Q: The target is odorant-binding protein 5 from Osmia: MAVAINAEPDDVYLDLMKDQLIHCAKKNGLTEKTPKEIFYNELERGEEKASCLVECTMKLRSFIKDSKINLDNVQEFLKIVHADEPDLLKQKQKTAVDCFDKVKDIDGCKMAFSYVKCFMEN

The starting nanobody is: QVQLAESGGGLVQAGGSLRLSCAASGRTFSILEMGWFRQAPGKERDFVAGIMWFVGTTYYADSVKGRFTITRDNYKNTLYLQMDSLKPEDTAVYYCKGKVRRRRSAPLEEVWGQGTLVTVSS

A model of the two together, with the target as the first chain:
């Protein structure tokens, strides 16, 4: 399924994290040019590889610390992104907490991927 | 529109230090985050360090962590990169990048500076 870059809220998050995603992809020898190509091509190769790309990206952005989601940094990021959208901010902040709870017993790459998947699906 | 101007590049011996500056100017904008990138001869531009502008959260590429420090001055709209323990491998043109909005709810806009050359001699 193709997703238009400008039609999805997920595109703003991916765009803001693209430099770190590209950096992490280069460490793994990936040469894809766009963040969506990088992410979805890795996902087609297997969730394990995509999961570790997500973990690398989140660590580099300080959204993961000590093998756990750094919820305070995630919430600060959401406040910046949605500063002019208070109802959406509240919704996204609640989702970030709910998804944190869902992954608290997981760690590593699987935690990172499950968190992002939970956040994007809700 | 928003303009970024880098300064502080130059020639330095290995083990030395430099401080880069990036002044942001222009009408009616808010800065979401800023960062430093570098392009070594014959290589692609790559991420070095970033900062979430208002909250001050910083993040670094592994190759510079512990040696480089990114800071900002909200009053002057100026981004800094303190580069210590410089190595010949740090030789590159250094670019400042800003992720900004012109007004509330406006689309995200990327702005690049012109670059400043850093040469580290052995």
């Amino acid at each position: 399924m193709a997703v238009a870059i400008n039609a999805e809220p997920d595109d703003v998050y991916l765009d803001l994290m693209k430099d770190q995603l590209i950096h992490c992809a280069k460490k793994n020898g990936l040469t894809e040019k766009t963040p969506k190509e990088i992410f979805y091509n890795e996902l087609e190769r297997g969730e394990e590889k995509a999961s570790c790309l997500v973990e690398c990206t989140m660590k580099l952005r300080s959204f993961i610390k000590d093998s756990k989601i750094n919820l305070d940094n995630v919430q600060e990021f959401l406040k910046i992104v949605h500063a002019d959208e208070p109802d959406l901010l509240k919704q996204k902040q609640k989702t970030a907490v709910d998804c944190f709870d869902k992954v608290k017993d997981i760690d590593g790459c699987k935690m990172a991927f499950s968190y992002v998947k939970c956040f994007m699906e809700n | 529109q928003v303009q970024l101007a880098e300064s502080g590049g130059g020639l330095v011996q290995a083990g030395g230090s430099l401080r880069l500056s990036c002044a942001a100017s222009g009408r009616t904008f808010s800065i979401l985050e800023m960062g430093w990138f570098r392009q070594a001869p014959g290589k692609e531009r790559d991420f070095v360090a970033g900062i979430m502008w208002f909250v001050g959260t910083t993040y670094y590429a592994d190759s510079v962590k512990g040696r480089f420090t990114i800071t900002r001055d909200n009053y002057k709209n100026t981004l800094y990169l303190q580069m210590d323990s410089l190595k010949p491998e740090d030789t590159a043109v250094y670019y400042c990048k800003g992720k900004v909005r012109r007004r509330r709810s406006a689309p995200l806009e990327e702005v690049w500076g012109q670059g400043t050359l850093v040469t580290v001699s052995s």

A: Every structure and effect on binding described here comes from computation, not experiment.

Q: With each chain numbered sequentially, what does Leu32Lys/Met52Lys do to the nanobody?

A: It underperforms the starting design in silico. Binder Leu32 in CDR1 rests against target Ile80, and Met52 in CDR2 against target Phe77 and Ile80. The mutant cannot be placed reliably, plausibly because charged lysines suit this hydrophobic patch poorly.

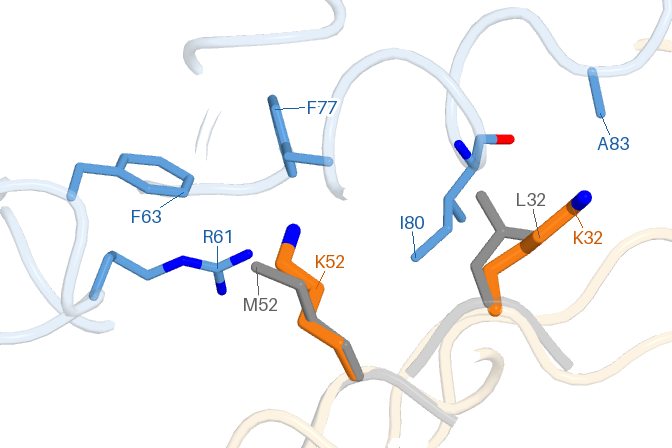
Leu32Lys/Met52Lys is overlaid on the earlier pose, with old side chains gray, new ones orange, and target Arg61, Phe77 and Ile80 blue. Each close-up shows one of several predicted models, with close polar atoms joined by dashes; only those that persist from model to model count as bonds in the text.

Q: What about Val55Thr/Tyr59Asp, both in CDR2?

A: The pair is predicted to be harmful, so the starting design stays. Binder Val55 touches target Ile80, while Tyr59 lies against target Gln20, Leu60 and Arg61, hydrogen-bonding to the arginine. Both substitutions reduce nonpolar surface, but without a dependable pose the cause is uncertain.

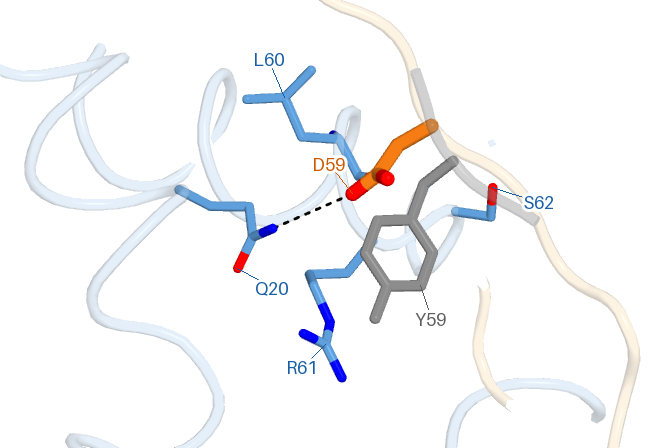
Tyr59Asp is shown with target Gln20, Leu60, Arg61 and Ser62.

Q: How does Leu32Phe/Leu108Phe fare?

A: It outperforms the start in silico and becomes the running best. Binder Phe32 reaches beyond target Ile80 to Leu16, Phe77 and Val81. In CDR3, Phe108 keeps the contact with target Leu16 and adds Val12, while binder Lys99 moves its salt bridge from target Asp19 to Asp15. The larger rings probably cover the hydrophobic surface more fully, though neither can be credited alone.

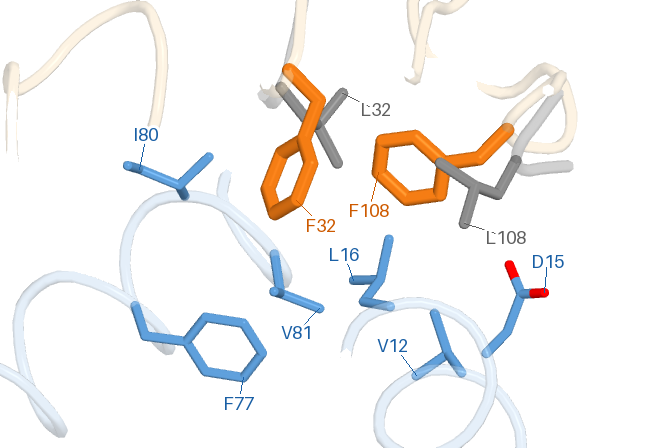
Leu32Phe/Leu108Phe is shown with target Val12, Leu16, Phe77, Ile80 and Val81.

Q: And Thr57Ala/Phe108Leu?

A: This mutant underperforms the running best in silico. It shortens Thr57 in CDR2, which only grazes target Asn73, and removes the ring lying against target Val12 and Leu16. No reliable pose emerges. Since the starting design docks with Leu108, losing the threonine may matter more than its faint contact suggests.

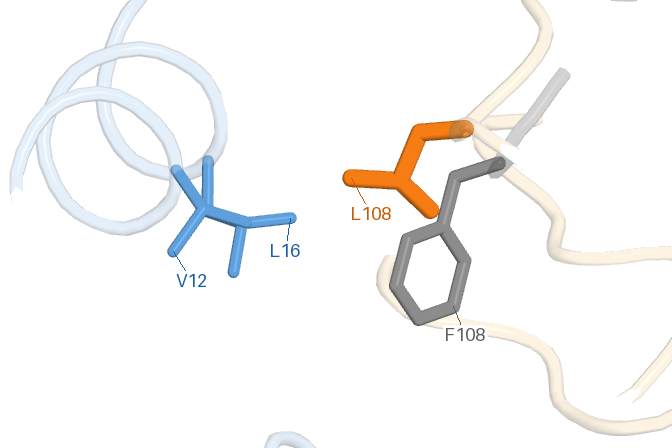
Phe108Leu appears beside target Val12 and Leu16.

Q: What happens with Phe32Leu/Arg104Lys?

A: It is predicted to be harmless but no improvement, so it is not kept. Binder Leu32 holds target Leu16, Phe77 and Ile80 but loses Val81. In CDR3, Lys104 rests against target Ala83 and Asp84 without the arginine's salt bridge to Asp84. The pose shifts, bringing binder Arg101 and Phe108 to target Ile80, which may offset the losses.

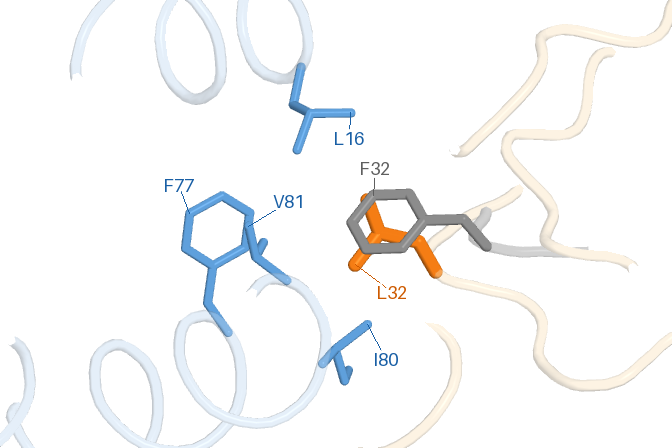
Phe32Leu is shown with target Leu16, Phe77, Ile80 and Val81.

Q: What does Tyr59Gly/Lys99Arg do?

A: It outperforms the running best in silico by a wide margin, and both substitutions carry forward. Binder Gly59 gives up the tyrosine's packing and hydrogen bond, and just brushes target Leu60 and Ser62. In CDR3, Arg99 exchanges the lysine's salt bridge to target Asp15 for one to Asp19, and hydrogen-bonds to the backbone of target Asp15 and Leu16. Framework Phe47 gains contact with target His23. Arginine's extra hydrogen-bond donors may help, or removing a bulky ring may let the binder settle; the two effects are not separated.

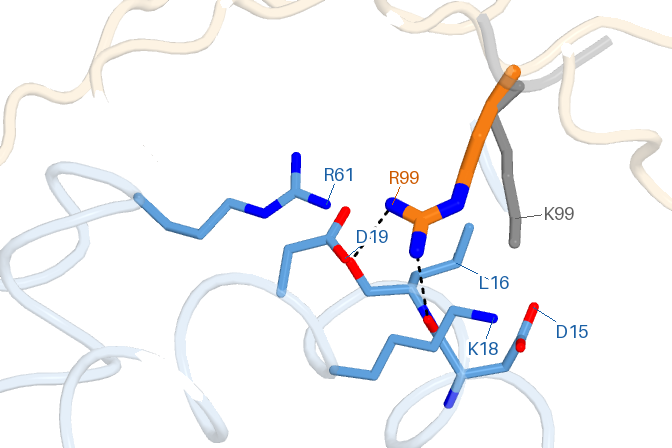
Lys99Arg is shown with target Asp15, Leu16, Lys18, Asp19 and Arg61.

Q: How about Thr58Gln/Arg99His?

A: It is predicted to be very harmful. Binder His99 still touches target Leu16 but lacks the arginine's backbone hydrogen bonds and its salt bridge to target Asp19, as might be expected of a shorter, mostly neutral side chain. In CDR2, Gln58 keeps the threonine's backbone hydrogen bond to target Ser62, though it could still share the blame.

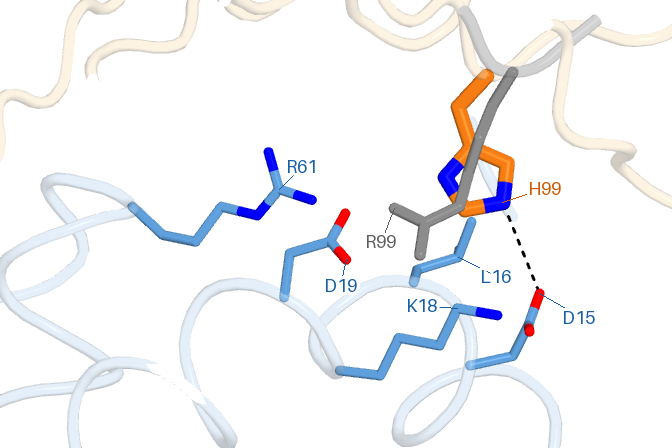
Arg99His appears among target Asp15, Leu16 and Asp19.

Q: And Thr58Asp/Arg99Ser?

A: This mutant also underperforms badly in silico. Binder Ser99 makes no lasting contact where arginine engages target Asp15, Leu16 and Asp19, while Asp58 retains the backbone bond to target Ser62. Lost reach is a possible cause, but binder position 58 again changes at the same time.

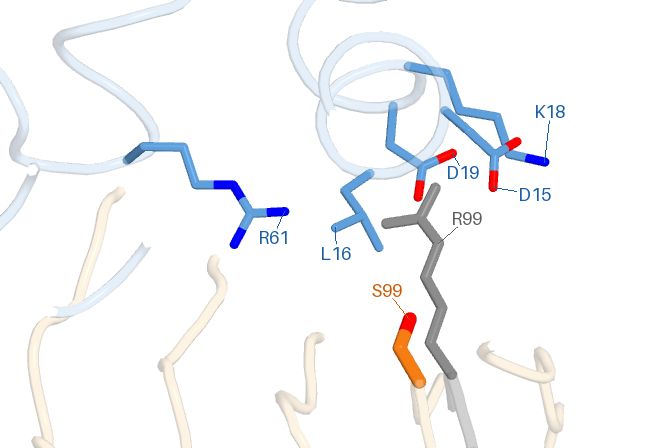
Arg99Ser appears among target Asp15, Leu16 and Asp19.

Q: What comes of Phe32Trp/Thr58His?

A: The pair is predicted to be harmful. In the running best, Phe32 touches target Leu16, Ile80 and Val81, whereas tryptophan keeps only Ile80, suggesting that its bigger ring fits less well. Binder His58 preserves the backbone bond to target Ser62, and framework Ala61 picks up target His23.

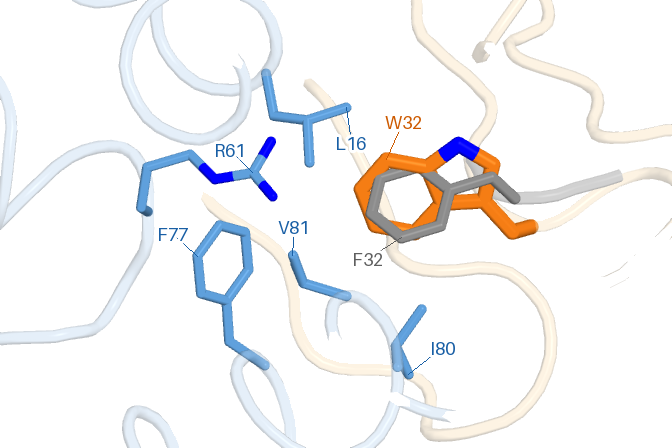
Phe32Trp is shown with target Leu16, Phe77, Ile80 and Val81.

Q: How does Phe32Leu/Met52Tyr compare?

A: It underperforms by a wide margin in silico. Binder Leu32 loses target Val81, and Phe108 comes away from target Leu16. Binder Tyr52 keeps target Phe77 but leaves Ile80 for Phe63 and Arg61, hydrogen-bonding to the latter. Because Leu32 is tolerated in an earlier mutant, the bulky, more polar tyrosine is the likelier problem.

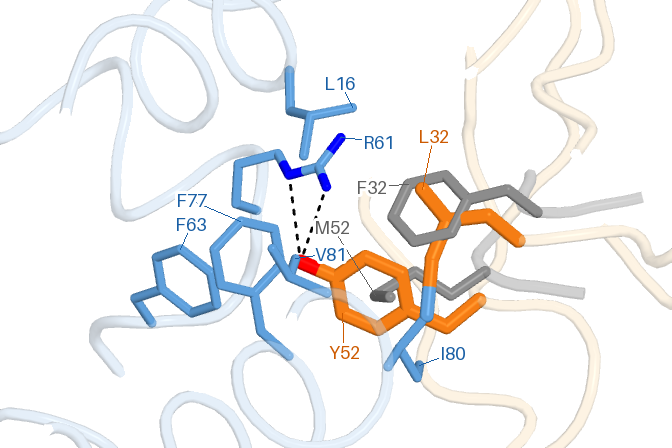
Phe32Leu/Met52Tyr is shown with target Leu16, Arg61, Phe63, Phe77, Ile80 and Val81.

Q: What about Met52Leu/Ser105Leu?

A: It is predicted to be helpful and becomes the running best. Binder Leu52 sits against target Phe77 and Ile80, as methionine does. In CDR3, Leu105 leans on target Asp84, which serine hardly reaches. A less flexible side chain at 52 or added packing at 105 could explain the gain, which comes even though binder Arg99 loses its salt bridge to target Asp19.

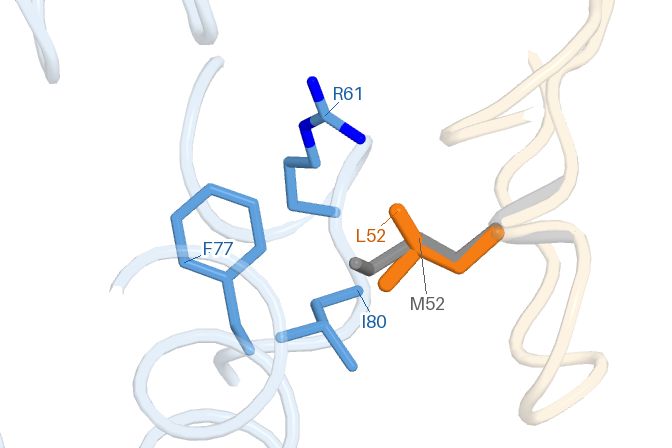
Met52Leu appears beside target Arg61, Phe77 and Ile80.

Q: And Arg99Val/Glu110Asp, both in CDR3?

A: The mutant performs about level in silico, leaving the running best unchanged. Binder Val99 loses the hydrogen bond to the backbone of target Asp15 and only skims Leu16, but it also removes a positive charge near target Lys18 and Arg61. Binder Asp110 keeps the salt bridge to target Lys18 without glutamate's closeness to Asp15, and Phe108 regains target Val12. Reduced repulsion may balance the lost contacts, so arginine at 99 appears dispensable in this setting.

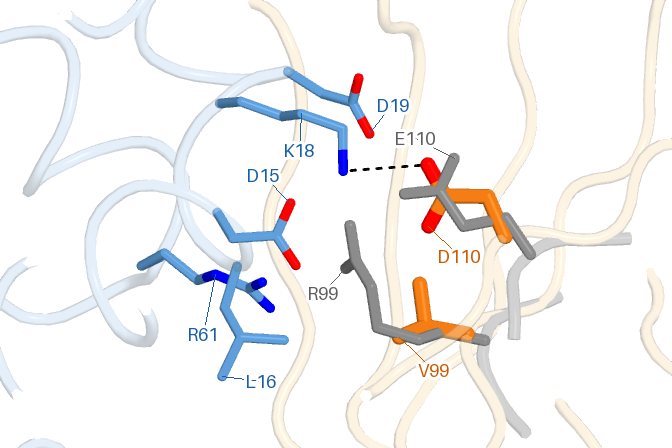
Arg99Val/Glu110Asp is shown with target Asp15, Leu16, Lys18 and Arg61.

Q: What does Thr57Glu/Arg104Ile do?

A: It is predicted to be very harmful, and its placement on the target is uncertain. Binder Thr57 sits at the edge of target Arg61, Ser62 and Asn73, where a longer, charged side chain may not fit. Isoleucine at 104 cannot reproduce the arginine's salt bridge to target Asp84. Either substitution could be responsible.

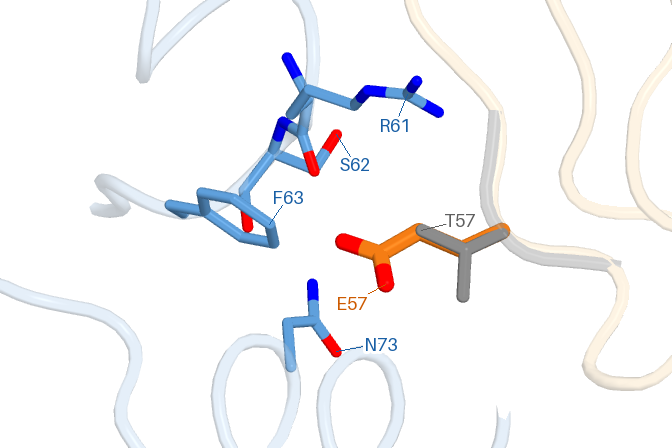
Thr57Glu is overlaid on the earlier pose near target Arg61, Ser62, Phe63 and Asn73.

Q: How does Phe32Met/Arg104Tyr fare?

A: In silico, it underperforms. Of the phenylalanine's target partners, Leu16, Phe77, Ile80 and Val81, methionine retains only Ile80. Binder Tyr104 stays against target Asp84 but replaces the salt bridge with a hydrogen bond to its backbone. Binder Leu52 and Phe47 also lose target Phe77 and His23, respectively, so thinner packing may outweigh the restored bridge from binder Arg99 to target Asp19.

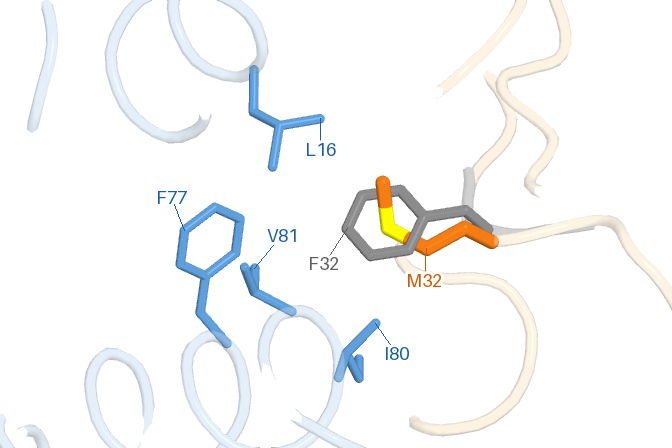
Phe32Met is shown with target Leu16, Phe77, Ile80 and Val81.

Q: What happens with Phe32Asp/Leu105Lys?

A: It underperforms severely in silico, with no trustworthy pose. Lysine at 105 could in principle pair with target Asp84, which the leucine touches. Aspartate at 32, however, brings a charge to the hydrophobic patch around target Ile80, and the cost of stripping water from it there is the likelier explanation.

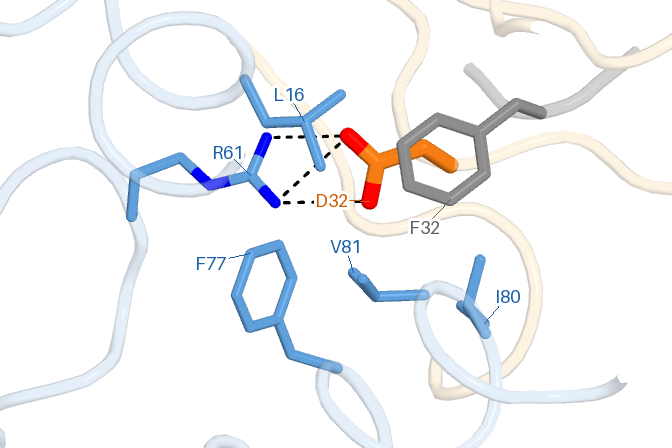
Phe32Asp appears among target Leu16, Phe77, Ile80 and Val81.

Q: And Glu33Asp/Thr57Ser?

A: These substitutions are predicted to be very harmful. In CDR1, Asp33 keeps the salt bridge to target Arg61, and binder Ser57 gains a hydrogen bond to target Asn73, so their own contacts do not explain the result. Among other shifts, binder Phe32, Asp46 and Leu52 lose packing with target Val81, His23 and Phe77, respectively. The shorter side chains may pull the interface out of its fit.

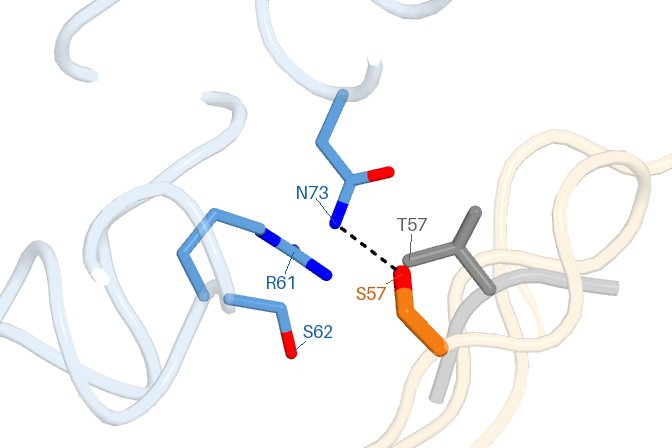
Thr57Ser is shown with target Arg61, Ser62 and Asn73.

Q: How about Thr58Arg/Glu110Asp?

A: It underperforms the running best in silico, for no reason evident in the contacts. Binder Arg58 keeps the backbone bond to target Ser62, Asp110 still pairs with target Lys18 while avoiding Asp15, and binder Arg99 regains bonds to target Leu16 and Asp19. Since Asp110 is tolerated alongside Val99, suspicion falls on replacing Thr58.

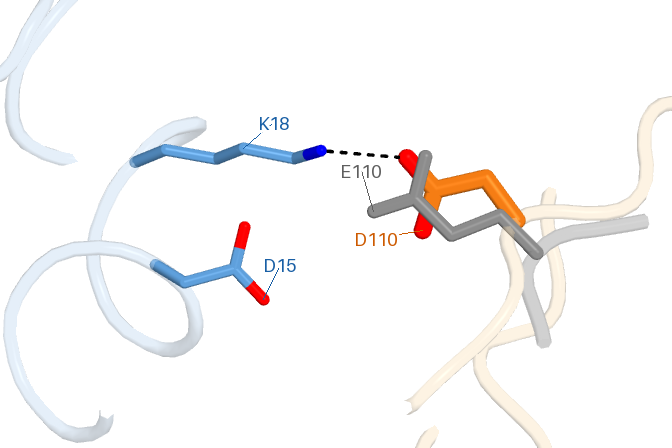
Glu110Asp appears beside target Asp15 and Lys18.

Q: What does Leu52Lys/Gly59Tyr do?

A: It is predicted to be very harmful, and the mutant finds no reliable pose. Lysine replaces a leucine lying on target Phe77 and Ile80, while tyrosine restores bulk near target Leu60 and Ser62. Earlier designs dock with Tyr59, but neither mutant with Lys52 does so convincingly, which points toward the charge.

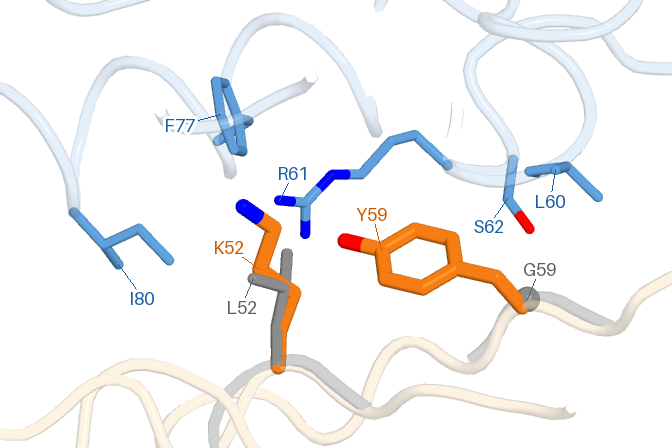
Leu52Lys/Gly59Tyr is overlaid on the earlier pose near target Leu60, Arg61, Ser62, Phe77 and Ile80.

Q: Which design is best overall?

A: The one carrying Leu32Phe/Met52Leu/Tyr59Gly/Lys99Arg/Ser105Leu/Leu108Phe, which far outperforms the start in silico and has a confidently modelled interface. Its sequence is: QVQLAESGGGLVQAGGSLRLSCAASGRTFSIFEMGWFRQAPGKERDFVAGILWFVGTTGYADSVKGRFTITRDNYKNTLYLQMDSLKPEDTAVYYCKGRVRRRRLAPFEEVWGQGTLVTVSS

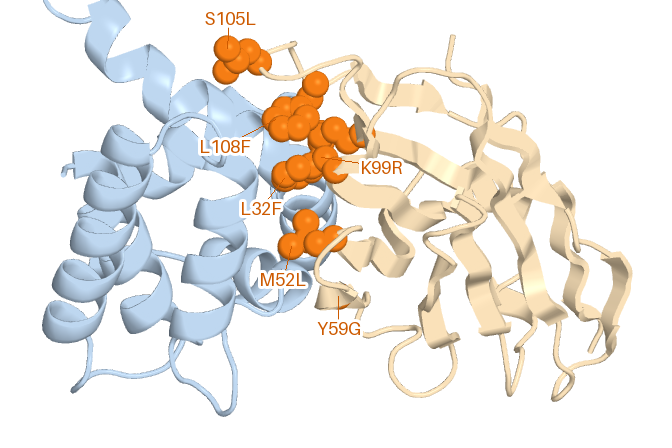
The whole final complex shows the target in pale blue and the binder in pale orange, with side chains that differ from the start as orange spheres.

Q: What does this target want from a binder?

A: The predictions favor hydrophobic cover for target Leu16, Phe77, Ile80 and Val81, supplied by binder Phe32, Leu52 and Phe108. Around that patch they favor complementary charges: binder Glu33 with target Arg61, Glu44 and Asp46 with target Lys26, Asp62 with target Lys27, Lys97 with target Asp19, Glu110 with target Lys18, and Arg104, flanked by Leu105, with target Asp84. Framework Phe37 and Phe47 add packing against target Asp19, His23 and Leu60. Glycine at binder position 59 is favored together with arginine at 99, although valine there is tolerated alongside Asp110.

The predictions disfavor charge at binder positions 32 and 52, and oversized rings such as Trp32 or Tyr52. They also support leaving binder Glu33, Thr57 and Thr58 alone, since every mutant that alters one underperforms, even when its contacts survive. Because the substitutions come in pairs, each preference at a single position remains an inference.